# Reading an antibody interface on a Copia-like N-terminal domain

The binder covered a mostly helical surface of the target, a retrotransposon Copia-like N-terminal domain-containing protein from Pentapetalae. This surface offered a hydrophobic patch, a polar loop and a charged helix near the C-terminus. The binder was an antibody Fv, numbered here sequentially along each chain. All structures and binding changes came from computational predictions, and none was measured.

Target sequence: MAIVNLLPPSKGDHPGHLLVPIKLNRTNYPYWSKSMIHALTAKNKIGFINGSIEQPSEKDQPTEYTLWNQRNNMILSWLTHSVEPDLAKGVIHAKTAYQVWEDFKDQFS

Starting design: VH: EVQLVQSGAEVKKPGESLKISCQAFGYDDFLNPVEWIRQMPGQGLEWIGLIWPINSATNYNENFKGQATLSADKSSSTAYLQWSSLKASDTAMYFCARQPDYGGHSRALHYWGQGTMVTVSS VL: DVVMTQTPLSLPVTPGEPASISCTSGQSLLSSDGIIRLHWYLQKPGQSPKLLIYKVSDRASGVPDRFSGSGSGTDFTLKISRVEAEDVGVYFCSQFRNLRRTFGQGTKLEIK

Folding the sequences together gives this model.
Amino acid sequence: MAIVNLLPPSKGDHPGHLLVPIKLNRTNYPYWSKSMIHALTAKNKIGFINGSIEQPSEKDQPTEYTLWNQRNNMILSWLTHSVEPDLAKGVIHAKTAYQVWEDFKDQFS
Amino acid sequence: EVQLVQSGAEVKKPGESLKISCQAFGYDDFLNPVEWIRQMPGQGLEWIGLIWPINSATNYNENFKGQATLSADKSSSTAYLQWSSLKASDTAMYFCARQPDYGGHSRALHYWGQGTMVTVSS
Amino acid sequence: DVVMTQTPLSLPVTPGEPASISCTSGQSLLSSDGIIRLHWYLQKPGQSPKLLIYKVSDRASGVPDRFSGSGSGTDFTLKISRVEAEDVGVYFCSQFRNLRRTFGQGTKLEIK
């Protein structure tokens, strides 16, 4: 895993931040997904939803795991705030941003 | 329908370089990687590596690091495999492959290009 | 890399009879997300490989139900309940872990 993908969060990276101008509902997935992809790409975080930044072993790489987990949880929070409330239940129970994104793709695409 | 279309067959001499392409049609999701696999005549499948076009992230089979280079052009939906300093033992069919642009397939390679035959001989 | 070992490497079969192919991994394929990324491909003569079974047991679209997959941990099996002539080809198992893919050596199924 490239160390640059685990750098500290930037000044604008807060849990609970609304990354896109609309929330995901059952009718707008194409627009929402492209907007979210643009936002996450701009923040250099797209690798968490496309799977290119794999979760490190907590046992073998505890420092990398902690940094990864912090980023993953921040992205989960962004995703939770980016969906209408009736969709949020699936997001708050998920362990990885990658799995949440795959679940949305399966459900809405 | 999804199609992966690869560039045509090539005949090369030892020491030359290779650049082959894989263009996706009907594929709307650029978050998924393009994978490259080769098959020497009469032999099994060897994974070369993969590239995510959206962020240019790559991972390679260690046996091919330094020889294979993967790149992608999102605007043309095209991925490229470059191979430096070809040897006769690099004679093989080269495939590109991708998982579906919809979820639930967990890295299964549903779409395969038709293959590019590369022959390296003096 | 995770070594994938297939047996048998050559499988002559009488049409209408069952066939079974084993795939064994050098380490567990269970990922931290609980998913086993063990897939099966069929390469018919002169063609590109085609996905047959994914995630151990899920059939790809258009694959007949005479094909089934099973297994866990390190030991996986592809079964064909009644072999037909169109099933001739080379079967490959594949794993994906740690952003790397490996394939088994292939099992050549042929009509005897």

The target's patch comprised I37, I46 and W101. N50 led into the loop bearing G51, S52 and E54, while the helix presented Y98, E102, K105 and D106, with S109 just beyond. In the starting design, our initial running best, heavy-chain D29 formed a salt bridge with target K105.

## 1. Heavy-chain W52Q + R107H

Heavy-chain W52 lay against target N50, G51 and S52 and hydrogen-bonded to the N50 backbone. Heavy-chain R107 grazed target N50, G51 and Y98.

Predicted affinity was far lower than the running best's, and no reliable pose emerged. Glutamine can donate a hydrogen bond but lacks a broad ring, which may have mattered, although the changes could not be separated.

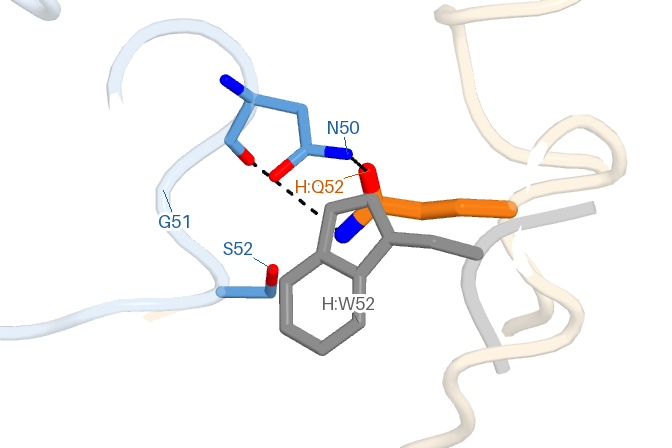
Heavy-chain W52Q beside target N50, G51 and S52, with the old side chain gray, the new one orange and target residues blue. Dashes in these pictures mark polar contacts in a single prediction; a bond that most other predictions lack is treated as absent in the text.

## 2. Heavy-chain Y102W + G103L

Heavy-chain Y102 brushed target K105 and S109, while G103 brushed target K105 and D106.

This design was predicted to bind much more loosely, and its placement was uncertain. Enlarging neighboring residues may have crowded CDR-H3 against the helix.

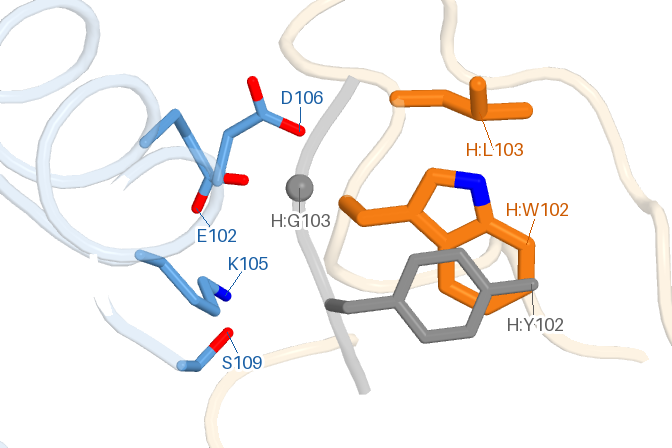
Heavy-chain Y102W + G103L near target E102, K105, D106 and S109.

## 3. Heavy-chain I54G + Y102F

Heavy-chain I54 rested against target I46, and Y102 had its light contact with target K105 and S109.

With these changes, recognition was expected to deteriorate sharply. No dependable complex was obtained. Stripping a hydrophobic side chain from the patch seemed a likelier cause than losing a peripheral hydroxyl, but neither was tested alone.

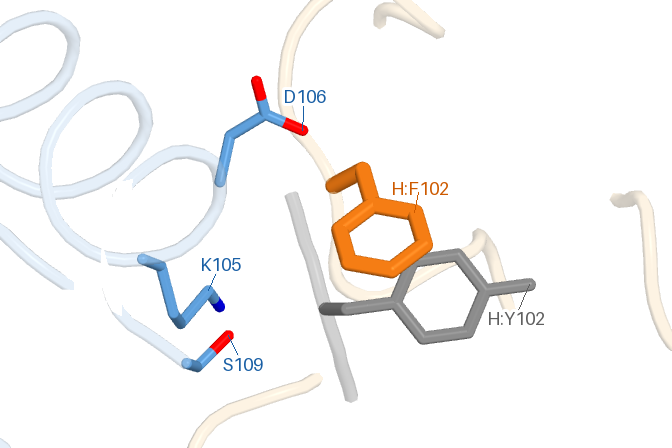
Heavy-chain Y102F near target K105, D106 and S109.

## 4. Heavy-chain L31Y + light-chain L99Y

Heavy-chain L31 nestled among target I37, I46, N50 and W101. Light-chain L99 leaned on target S52 and E54, with its backbone hydrogen-bonded to E54.

The computed verdict was strongly detrimental, and the binder had no trustworthy position. Tyrosine is longer and more rigid than leucine and may not have fitted at one or both sites.

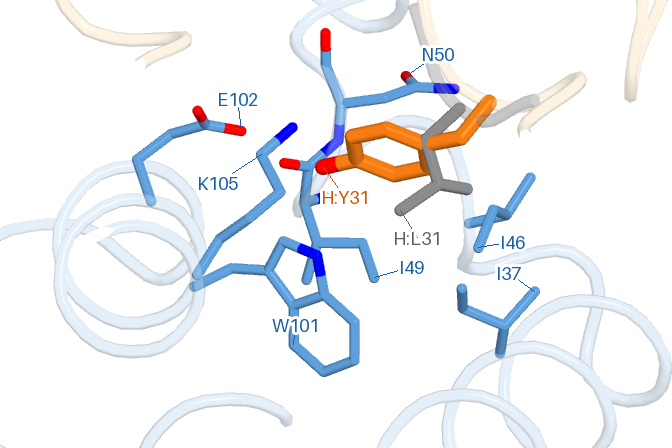
Heavy-chain L31Y among target I37, I46, N50 and W101.

## 5. Heavy-chain G103S + light-chain R97E

Heavy-chain G103 skimmed target K105 and D106, whereas light-chain R97 had no lasting target contact.

Predicted affinity was about the same, so the running best stayed. Neither new residue engaged the target steadily, though heavy-chain Y102 now rested against target D106. A small serine and a charge reversal away from the contacts were apparently tolerated.

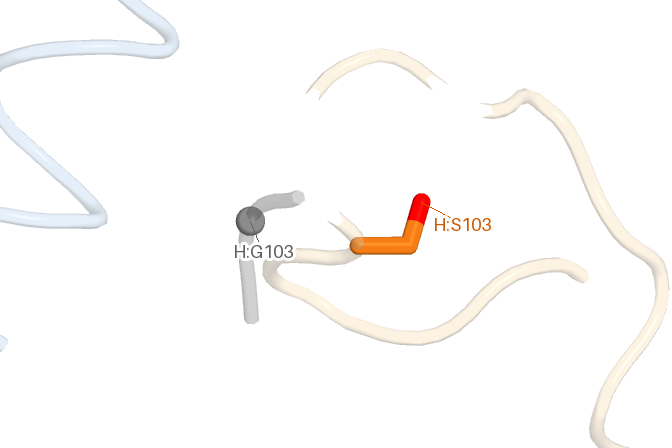
Heavy-chain G103S, with the old binder laid onto the new pose and no target residue close enough to draw.

## 6. Heavy-chain N55R + Q99M

Heavy-chain N55 lay against target I46 and hydrogen-bonded to target S52. Heavy-chain Q99 only grazed target E102.

Modelled binding was far looser, with no convincing pose. Arginine may have been too long for the short polar link made by asparagine, though methionine could also have contributed.

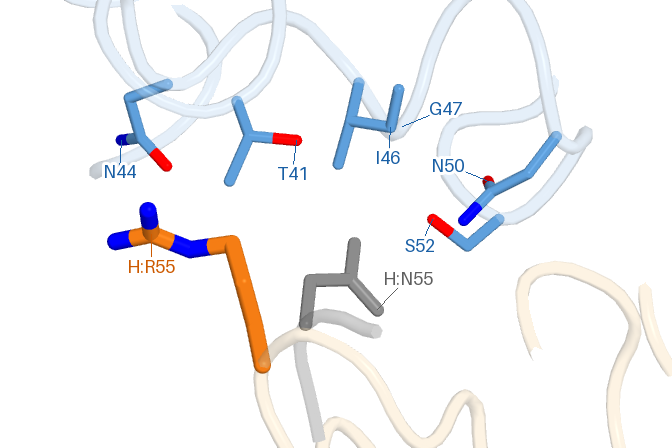
Heavy-chain N55R laid onto the earlier pose, near target T41, I46, N50 and S52.

## 7. Heavy-chain W52N + N55Y

Heavy-chain W52 covered target N50, G51 and S52, and nearby N55 spanned target I46 and S52.

Recognition was predicted to suffer greatly, and the complex could not be placed with confidence. Both residues had made hydrogen bonds here, so shrinking one while enlarging the other probably spoiled the fit of CDR-H2.

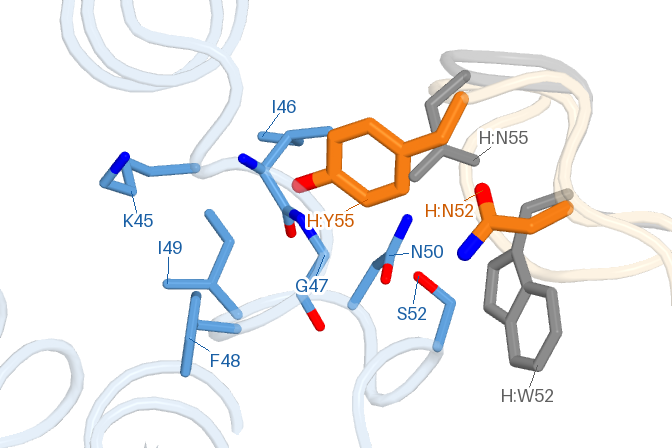
Heavy-chain W52N + N55Y laid onto the earlier pose, near target I46, G47, N50 and S52.

## 8. Heavy-chain R107D + light-chain N98V

Heavy-chain R107 made glancing contact with target N50, G51 and Y98, as light-chain N98 did with target E54.

The prediction was heavily unfavorable, and the pose remained unresolved. Such faint contacts did not readily explain so large a loss. Designs 1 and 8 both removed heavy-chain R107, hinting that it mattered, but each carried another change.

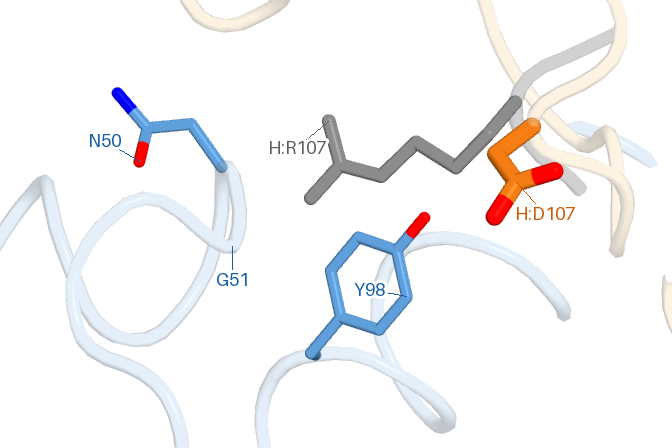
Heavy-chain R107D laid onto the earlier pose, near target N50, G51 and Y98.

## 9. Heavy-chain W52F

Heavy-chain W52 spread its ring over target N50, G51 and S52 and donated a hydrogen bond to the N50 backbone.

Predicted affinity was higher, and this design became the running best. F52 still lay against target N50 and S52, without the G51 contact or the hydrogen bond. That bond was therefore dispensable, and a compact aromatic ring perhaps fitted better. This agreed with the losses in designs containing glutamine or asparagine here.

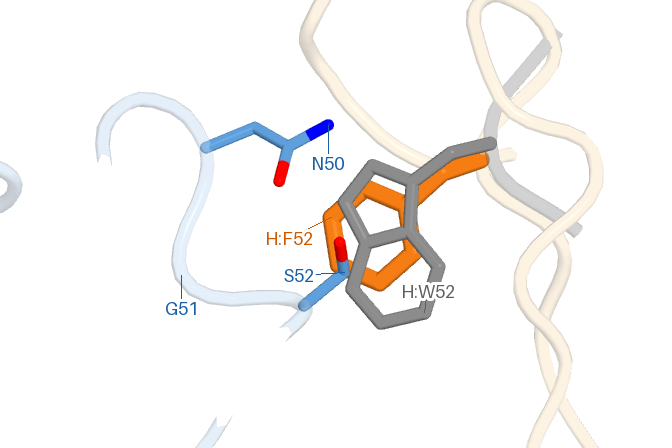
Heavy-chain W52F beside target N50, G51 and S52.

## 10. Heavy-chain A57K

Heavy-chain A57 only just reached target S52.

Binding was predicted to be on par with the running best, and the change was not kept. K57 settled against target S52, and the heavy-chain L31 backbone gained a hydrogen bond to target N50. The cost of restraining a flexible lysine may have offset these contacts.

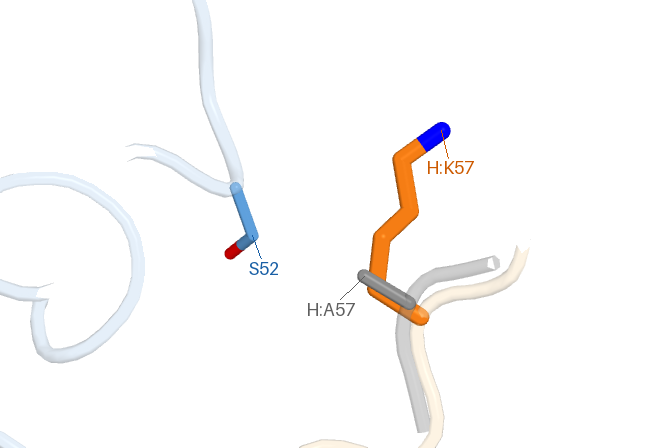
Heavy-chain A57K beside target S52.

## 11. Heavy-chain Y102K + light-chain L29V

Heavy-chain Y102 brushed target K105 and S109, while light-chain L29 made no persistent target contact.

Recognition was expected to improve, and both changes entered the running best. K102 touched the same residues just as lightly, V29 remained out of contact, and heavy-chain L31 lost its packing against target N50. The contacts did not explain the gain. Lysine might have suited the nearby acidic target D106, but neither change could be credited alone.

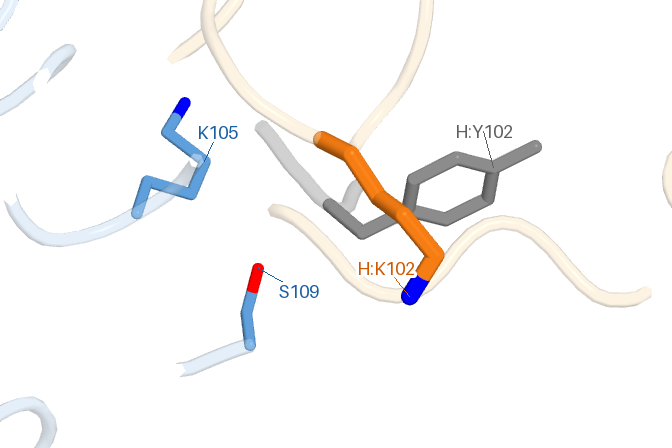
Heavy-chain Y102K near target K105 and S109.

## 12. Heavy-chain F52E + light-chain D33L

Heavy-chain F52 rested against target N50 and S52, and light-chain D33 grazed target Q99.

The modelled effect was severely detrimental. The binder adopted a different pose, in which E52 merely brushed target N50, while light-chain L33 met target G90 and D103 and hydrogen-bonded to D103 through its backbone. Losing the aromatic ring may have released the original grip, although the new leucine could also have favored the shift.

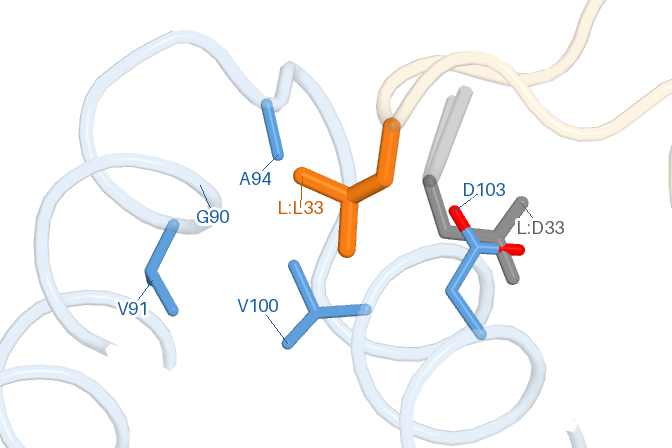
Light-chain D33L, with the old binder laid onto the new pose, near target G90, V91, A94, V100 and D103.

## 13. Light-chain R37L

Light-chain R37 made only faint contact with target Y98.

Predicted affinity fell below that of the running best. L37 had no steady target contact, and the backbones of light-chain N98 and L99 lost their hydrogen bonds to target E54. The heavy-chain G104 backbone gained a bond to target D106, and heavy-chain H105 met target E102, evidently without compensating. The arginine may have helped position CDR-L3 against the target loop.

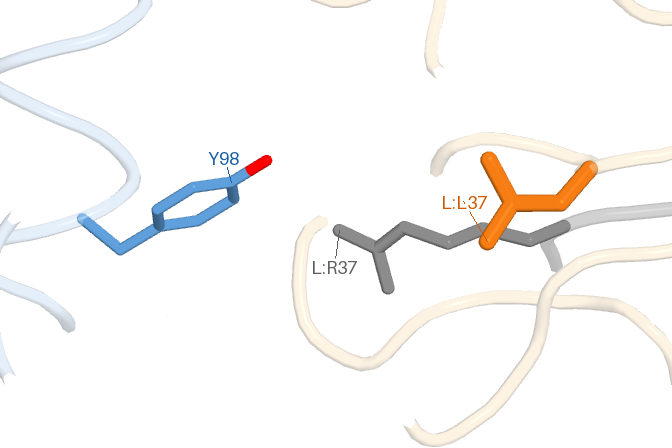
Light-chain R37L near target Y98.

## 14. Light-chain R97H

Light-chain R97 did not consistently touch the target.

Computed binding was about level with the running best, which was retained. H97 also stayed clear of the target. Together with design 5, this suggested that the side chain contributed little.

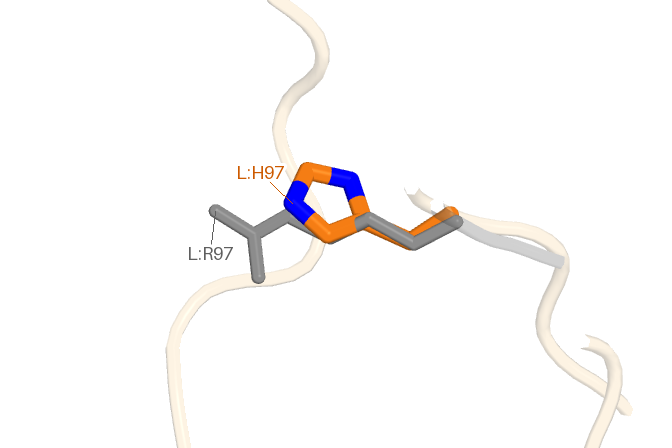
Light-chain R97H, with no target residue close enough to draw.

## 15. Heavy-chain N32K + K102S

Heavy-chain N32 skimmed target E102 and K105, and heavy-chain K102 skimmed target K105 and S109.

Recognition was predicted to weaken, so neither change was kept. Yet K32 formed a salt bridge with target E102, and S102 brushed target K105, D106 and S109. Heavy-chain L31 regained target N50, while the G103 and G104 backbones bonded to target D106 and Y98, respectively. These additions did not explain the loss. Possibly K32 sat too near the positive target K105, or the lysine at heavy-chain 102 was missed.

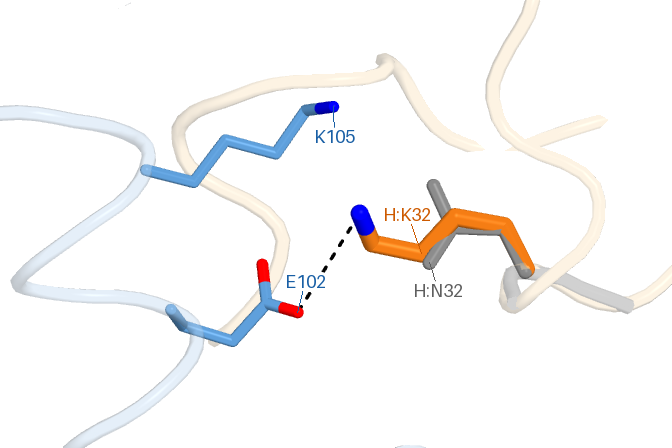
Heavy-chain N32K near target E102 and K105.

## 16. Heavy-chain F30I + D101I

Heavy-chain F30 grazed target K34, and heavy-chain D101 grazed target K105.

The computed verdict was beneficial, making this the running best. I30 lay against target I37, and the I101 backbone hydrogen-bonded to target K105. Heavy-chain K102 now rested against target D106 and S109 and bonded to the S109 backbone. Extended hydrophobic contact and a better-seated CDR-H3 were both plausible reasons, and their contributions could not be separated.

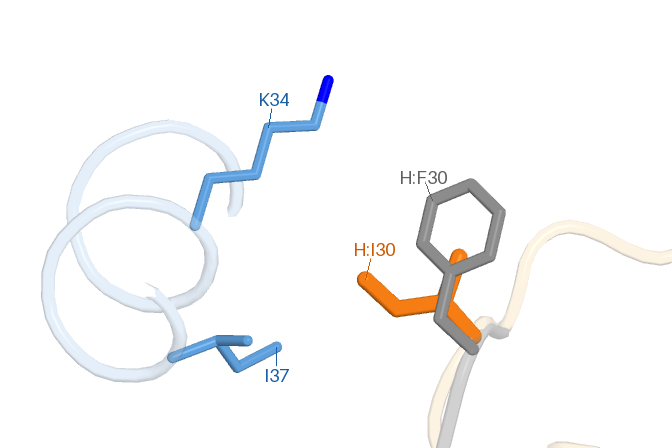
Heavy-chain F30I near target K34 and I37.

## What the predictions favored

Design 16 was the best overall, carrying heavy-chain F30I + W52F + D101I + Y102K and light-chain L29V. It had a confident modelled interface and was predicted to bind far better than the start.

Final design: VH: EVQLVQSGAEVKKPGESLKISCQAFGYDDILNPVEWIRQMPGQGLEWIGLIFPINSATNYNENFKGQATLSADKSSSTAYLQWSSLKASDTAMYFCARQPIKGGHSRALHYWGQGTMVTVSS VL: DVVMTQTPLSLPVTPGEPASISCTSGQSVLSSDGIIRLHWYLQKPGQSPKLLIYKVSDRASGVPDRFSGSGSGTDFTLKISRVEAEDVGVYFCSQFRNLRRTFGQGTKLEIK

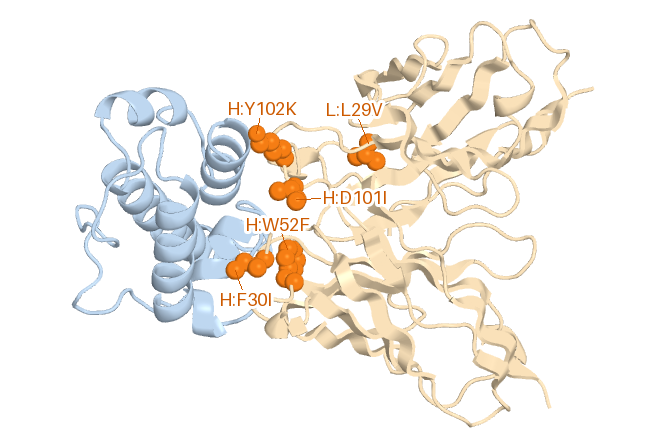
The final complex, with the target pale blue, the binder pale orange and side chains differing from the start shown as orange spheres.

At the target's I37, I46 and W101 patch, the predictions favored aliphatic side chains, supplied by heavy-chain I30, L31 and I54. Against target N50 and S52, they favored a compact aromatic at heavy-chain 52, the only gain traced to a single change. Short, polar heavy-chain N55 bonded to target S52, and light-chain L99 held target E54 through packing and its backbone.

Along the charged helix, the favored arrangement paired acidic heavy-chain D29 with target K105 and set heavy-chain K102 against target D106 and S109. The backbones of heavy-chain I101 and G103 bonded to target K105 and D106, respectively. Heavy-chain H105 met target E102, and heavy-chain R107 bonded to target Y98 and the N50 backbone.

The predictions argued against replacing light-chain R37 with leucine. Less certainly, because these changes came in pairs, they disfavored polar or acidic residues at heavy-chain 52, extra bulk at heavy-chain 31, 55 and 103 or light-chain 99, and removal of heavy-chain I54 or R107.